Q: What is the target, and where does the antibody sit on it?

A: It is a DUF7574 domain-containing protein from Streptomyces, possibly a single domain of it. The antibody Fv covers a surface of loops, strands and helices. All structures and effects on binding here are computed, not measured.

Q: These are the sequences, numbered sequentially along each chain.

Target: MSYDTNVYYNPGATGLTTVGEVDTDGGYGFDMLVVWQRDEDGALFWATDSGCSCPSPFDACNSPDDLTAITNVREFSSAARGWFREQYSPSMDNRDALERLIRKVQRLAKKLEAAA

Starting Fv: VH: QVQLTESGPGLVAPSQSLSITCTVSGFSLTKFDVHWVRQPPGKGLEWLVVILAVGVTFYNSALKSRLSISKDNSKSQVFLKMNSLQTDDTAMYYCARLLTRYYWGQGTTLTVSS VL: DIELTQSPATLSVTPGDSVSLSCRASQSVGLALHWYQQKSHESPRLLIKYADDLMSGIPSRFSGSGSGTDFTLSINSVETEDFGMYFCQQGYNFPWTFGGGTKLEIK

Here is the predicted structure of the unmutated complex.
Amino acid sequence: MSYDTNVYYNPGATGLTTVGEVDTDGGYGFDMLVVWQRDEDGALFWATDSGCSCPSPFDACNSPDDLTAITNVREFSSAARGWFREQYSPSMDNRDALERLIRKVQRLAKKLEAAA
Amino acid sequence: QVQLTESGPGLVAPSQSLSITCTVSGFSLTKFDVHWVRQPPGKGLEWLVVILAVGVTFYNSALKSRLSISKDNSKSQVFLKMNSLQTDDTAMYYCARLLTRYYWGQGTTLTVSS
Amino acid sequence: DIELTQSPATLSVTPGDSVSLSCRASQSVGLALHWYQQKSHESPRLLIKYADDLMSGIPSRFSGSGSGTDFTLSINSVETEDFGMYFCQQGYNFPWTFGGGTKLEIK
């Protein structure tokens, strides 16, 4: 039942759209960073999760309130890169994927500011 | 190395039931979701069902009354069952991990015929 | 359920041509639209996730664009290995759904 409103598996039911994800697969089944956009107003959110303490990605996340709002893109970018440096098996492909996601967030945030 | 292998009966008469097994290796069913997708001959892909690592399931709406999925984590097996088979259930059946770190099985053919 | 309509159903081209394949959703899926390639007698292969994110190992001649309800897969200068079926899939809500496919074939 909690998965009917899970932000990762059923984001539309929570008023969210997934923007992208990076999964480094550090030997624990998943180790990921995900970005969402709220359908109503375009606000951006992110979170990380790993399989060390949870059987499925984001199993306790059922609304935007369970996520971290991106209110400063530079702070998000720094935190995301910090998260990547701590990964068990970083690769160039995963680094490139993270940088593409960061640029996508920058672009979406700029659009949001322009629309305001 | 990650591998998913489907095995099933091959040929089944109409109105009978299907049971297909997906045997996985190289990963744990307690950590990954497994999907079933089918493809009728010469046609497109149809998503059927997922069983999450935690055991929660989501079904294709049109087929939900005839489908069930279960798994045995200790045997690394996922089981798909479908009741009341008709000839238009003839298809290749795949089990898969989807999206990031995706892997597809080779598929197993089901033919529903008299 | 979210329906995905792909067009054209068949696209006949000569290697070297550039092509665009369309996927239209019956309601907004935001960016949760993914593209697969399937060659004869093979399992599907993920090309692009989240509308425009090219998977590792996929040639740069492939690209994706779009959001909401209208999505495009583009192939710049088709090569002989690119012929086959192309499917879109939405991951916005369960049940997940695939489009009907576009066959890319040699003229």

Each variant is compared with the template, the best design so far. What does light L31I do?

A: The modelled interface deteriorates sharply. Light Leu31 rests against target Val19, but with isoleucine no reliable binding arrangement emerges. Branching so near the backbone may fit poorly here.

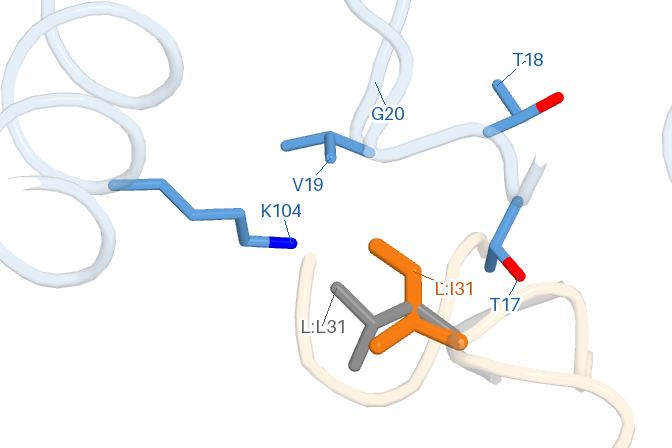
Light L31I near target Thr17, Thr18 and Val19, with the old side chain gray, the new one orange and the target blue. The close-ups each come from a single predicted structure, whose polar contacts are dashed; the discussion ignores those that don't recur across predictions.

Q: And heavy R101P?

A: The calculation disfavors it. Heavy Arg101 forms a salt bridge with target Asp25, whereas proline makes no lasting contact. Losing the charge pair probably matters, and proline may also constrain the loop.

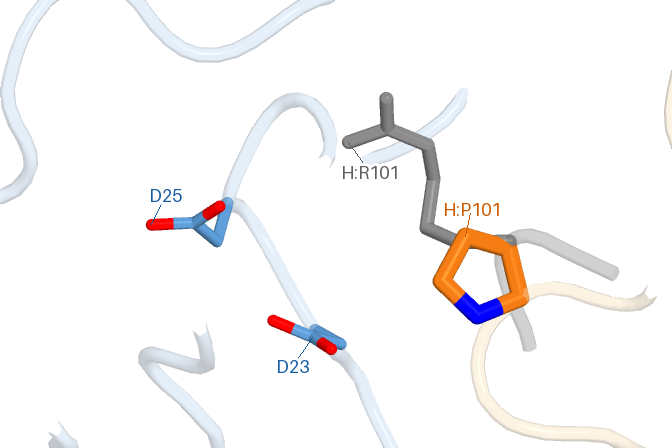
Heavy R101P beside target Asp23 and Asp25.

Q: What about heavy L99K together with light L54Y?

A: The modelled interface improves, and this variant becomes the template. Heavy Leu99 has no stable target contact, while lysine reaches target Tyr8 and Pro57. Light Leu54 only grazes target Arg100; tyrosine lies against it and adds a backbone hydrogen bond. Either edit, or both, could be responsible.

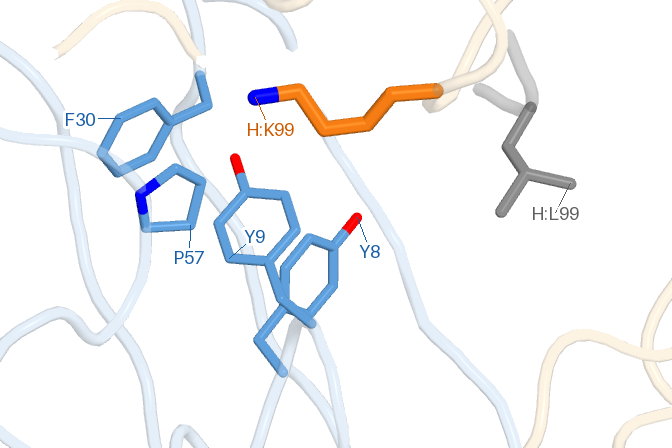
Heavy L99K with target Tyr8, Tyr9, Phe30 and Pro57.

Q: How does light F94M fare?

A: It is favored by the calculation and carried forward. Methionine keeps the backbone hydrogen bond to target Asn10 and packs against that residue instead of target Tyr9, which heavy Phe58 now touches. The flexible side chain may settle more easily than a ring.

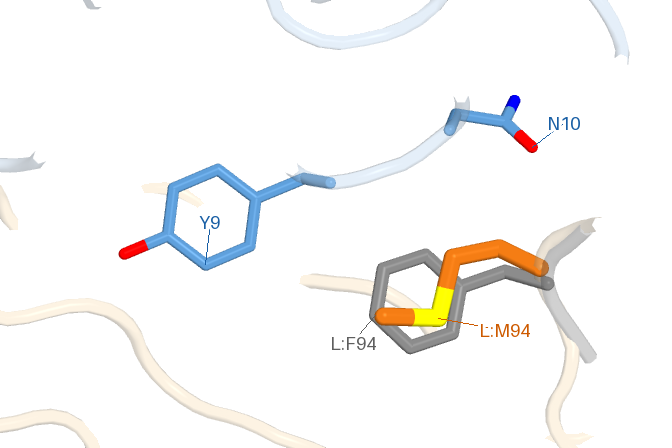
Light F94M beside target Tyr9 and Asn10.

Q: What happens with heavy V54Y?

A: The modelled interface deteriorates. Heavy Val54 touches target Tyr3 and Pro55. Tyrosine keeps Pro55 and reaches Ser56 but gives up Tyr3, suggesting that a compact side chain fits better.

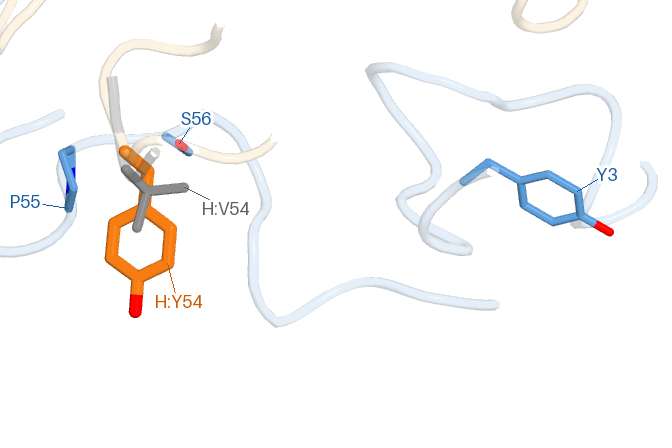
Heavy V54Y with target Tyr3, Pro55 and Ser56.

Q: And light Y54E?

A: The modelled interface is essentially unchanged, so the template stays. Glutamate only brushes target Arg100, forming no salt bridge despite its opposite charge. The tyrosine's packing there seems to contribute little.

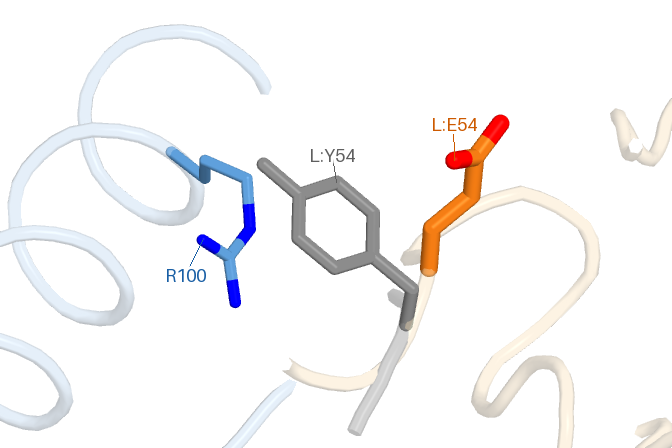
Light Y54E next to target Arg100.

Q: What does heavy F58T do?

A: The calculation strongly disfavors it. Heavy Phe58 lies against target Tyr3 and Tyr9, while threonine holds neither, and heavy Val54 also loses Tyr3. The ring probably anchors this aromatic patch.

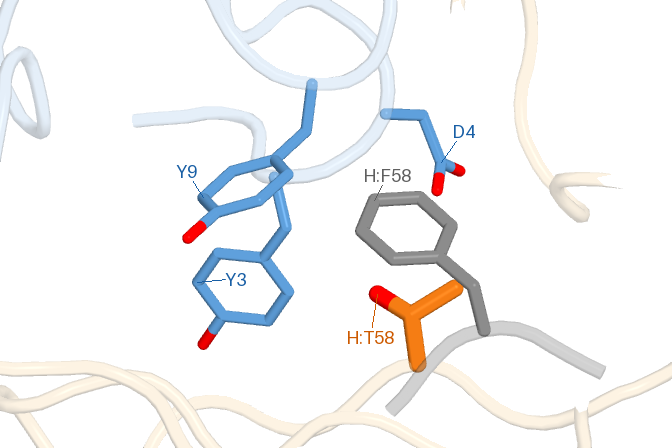
Heavy F58T with target Tyr3, Asp4 and Tyr9.

Q: How about light M94I?

A: This variant is disfavored by the calculation. Isoleucine retains methionine's contacts with target Asn10 and adds target Tyr9, which heavy Phe58 loses. The contacts do not clearly explain the result, though an unbranched chain may fit better.

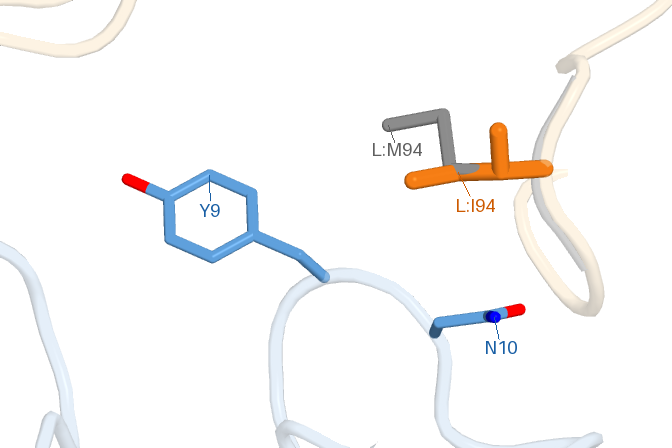
Light M94I beside target Tyr9 and Asn10.

Q: What follows from light D53K?

A: The modelled interface deteriorates greatly. Light Asp53 forms a salt bridge with target Arg100; lysine instead hydrogen-bonds to the backbone of target Glu21. The reversal likely trades attraction for repulsion beside a positively charged helix.

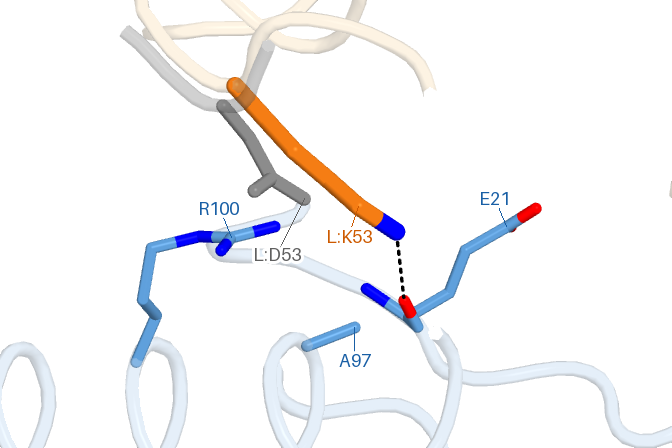
Light D53K with target Glu21, Ala97 and Arg100.

Q: And light Y50K?

A: It is heavily disfavored by the calculation, which finds no convincing placement for the antibody. Light Tyr50 lies along the target strand from Thr18 to Glu21, hydrogen-bonding to Glu21 and, through a backbone contact, to target Lys104. Lysine presumably cannot replace that broad, flat surface.

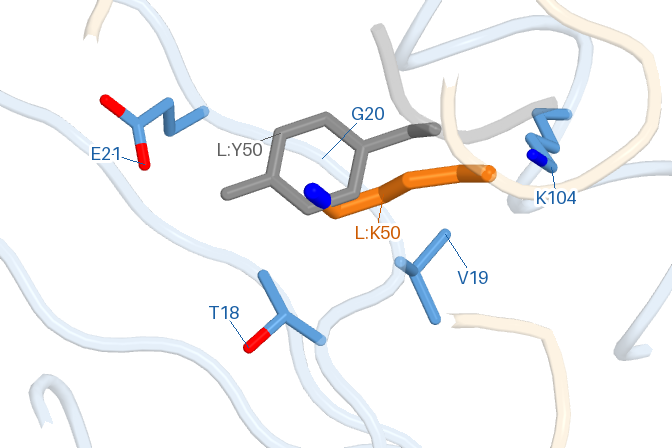
Light Y50K with target Thr18 through Glu21 and Lys104.

Q: What about heavy D33N with light Y54D?

A: Together they make the modelled interface deteriorate markedly. Heavy Asn33 still touches target Tyr9 but lacks aspartate's hydrogen bond, and light Asp54 keeps little of tyrosine's contact with target Arg100. Since glutamate is tolerated at light 54, the heavy edit is the likelier cause, though this variant cannot separate them.

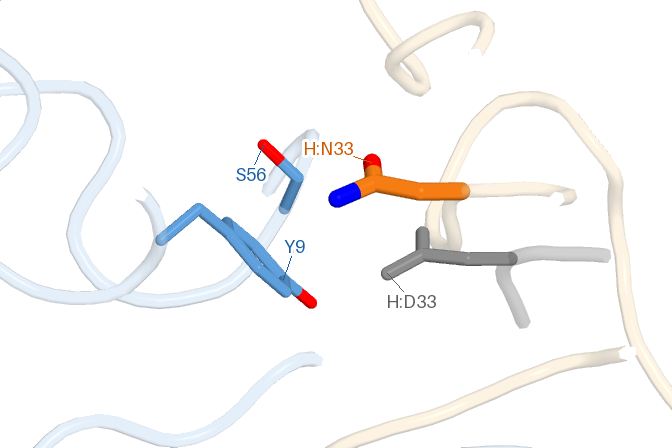
Heavy D33N near target Tyr9 and Ser56.

Q: What does light A32N do?

A: The modelled interface improves, making this the template. Alanine scarcely reaches target Thr17 and Thr18. Asparagine hydrogen-bonds to both, including the Thr18 backbone, and light Val29 and Leu31 gain backbone hydrogen bonds with Thr17. An amide can both donate and accept hydrogen bonds, which probably suits this polar strand.

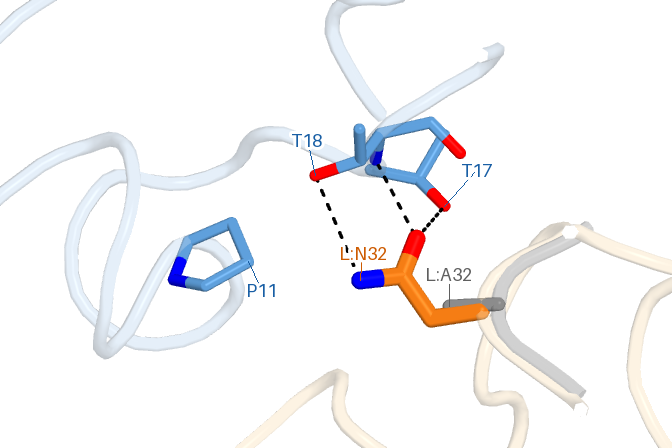
Light A32N with target Pro11, Thr17 and Thr18.

Q: How does light Y50G fare?

A: The calculation disfavors it by a wide margin. The backbone hydrogen bond with target Lys104 survives, but all of tyrosine's contacts from target Thr18 to Glu21 vanish. Alongside the lysine variant, this points to the tyrosine side chain itself.

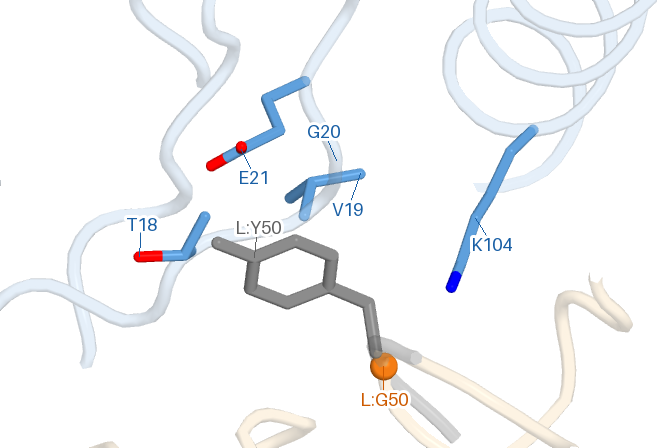
Light Y50G with target Thr18 through Glu21 and Lys104.

Q: And heavy F58P?

A: The modelled interface deteriorates severely. Phenylalanine packs against target Tyr3 in this template, and proline, like threonine, has no persistent contact. The missing aromatic ring is a plausible shared cause.

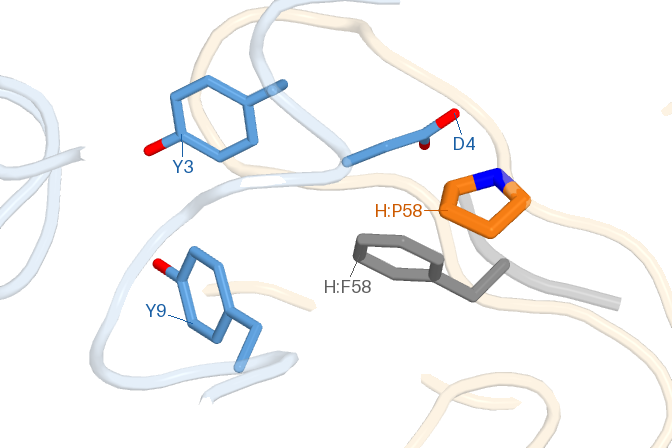
Heavy F58P with target Tyr3, Asp4 and Tyr9.

Q: What happens with heavy D33S?

A: It is disfavored by the calculation. Serine, like asparagine, touches target Tyr9 without hydrogen-bonding to it, and heavy Leu52 again loses target Tyr3. Aspartate's carboxylate appears to be the better partner for the tyrosine hydroxyl.

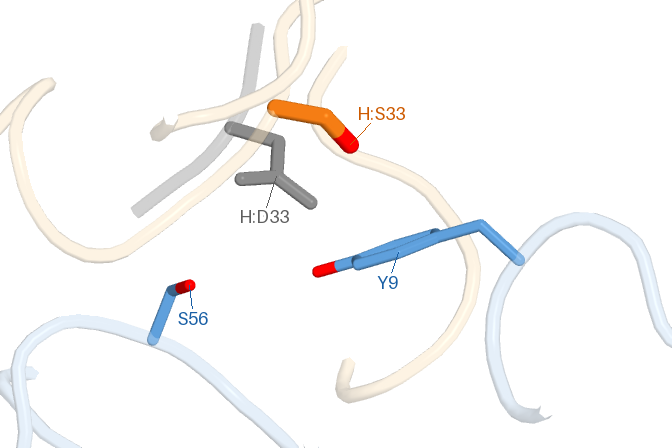
Heavy D33S near target Tyr9 and Ser56.

Q: What about light L31G with light Y92F?

A: The modelled interface deteriorates. Glycine gives up leucine's packing on target Val19 and its backbone hydrogen bond with target Thr17. Phenylalanine keeps tyrosine's contacts with target Gly12 and Thr17 but, lacking the hydroxyl, loses target Asp39. Either loss could account for the result.

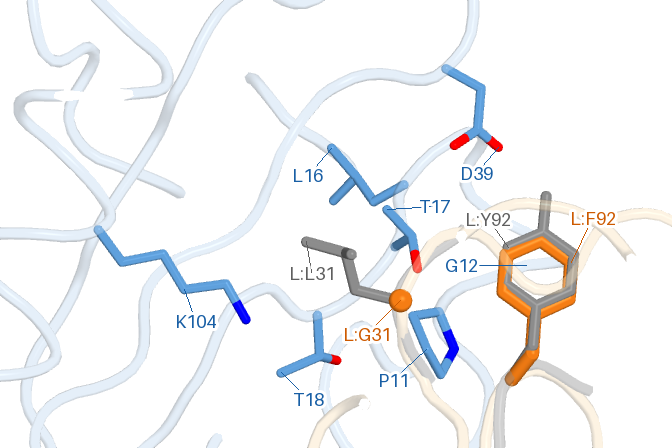
Light L31G and Y92F with target Gly12, Thr17, Thr18 and Asp39.

Q: And light N32T with light Y92A?

A: The calculation strongly disfavors the pair. Of asparagine's contacts, threonine retains only the hydrogen bond to the target Thr18 backbone. Alanine keeps the backbone hydrogen bond with target Gly12 but none of tyrosine's packing or its bond to target Asp39. Both side chains may be too short, though their effects cannot be separated.

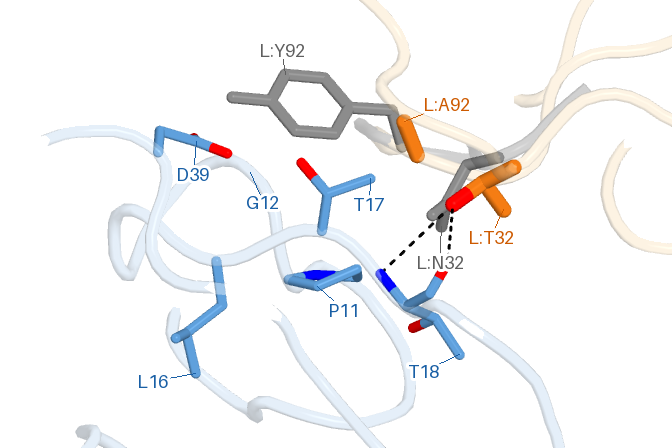
Light N32T and Y92A with target Gly12, Thr17, Thr18 and Asp39.

Q: Which design comes out best overall?

A: The one carrying heavy L99K and light A32N, L54Y and F94M. Its modelled interface is greatly improved over the start and is predicted with confidence.

Final Fv: VH: QVQLTESGPGLVAPSQSLSITCTVSGFSLTKFDVHWVRQPPGKGLEWLVVILAVGVTFYNSALKSRLSISKDNSKSQVFLKMNSLQTDDTAMYYCARLKTRYYWGQGTTLTVSS VL: DIELTQSPATLSVTPGDSVSLSCRASQSVGLNLHWYQQKSHESPRLLIKYADDYMSGIPSRFSGSGSGTDFTLSINSVETEDFGMYFCQQGYNMPWTFGGGTKLEIK

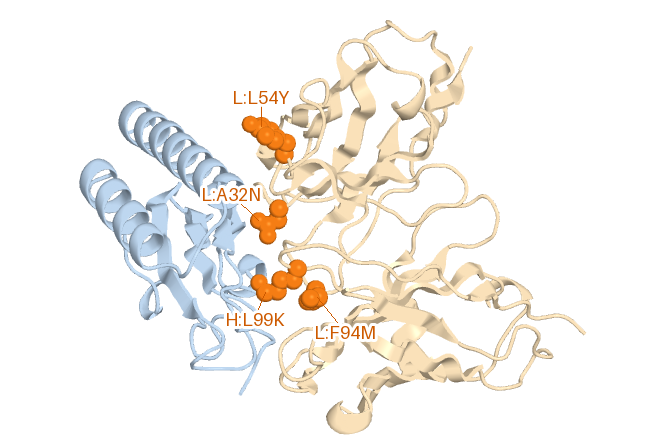
The final complex, with the target pale blue, the antibody pale orange and the side chains that differ from the start as orange spheres.

Q: What does this target want from a binder?

A: The predictions favor aromatic side chains at light 50, along the target's Thr18 to Glu21 strand, and at heavy 58, against target Tyr3. They favor polar partners that reach their mark: light Asn32 for target Thr17 and Thr18, heavy Asp33 for target Tyr9, and light Asp53 for target Arg100. Shape appears to matter for light Leu31, light Met94 and the compact heavy Val54.

Light Tyr92, spanning target Gly12, Thr17 and Asp39, and heavy Lys99, which ends up paired with target Asp23, look useful, but neither is changed on its own. Light 54 accepts glutamate as well as tyrosine.

The calculations argue against removing the rings at light 50 and heavy 58, positive charge at light 53, isoleucine at light 31 or 94, a bulky ring at heavy 54, and proline at heavy 101.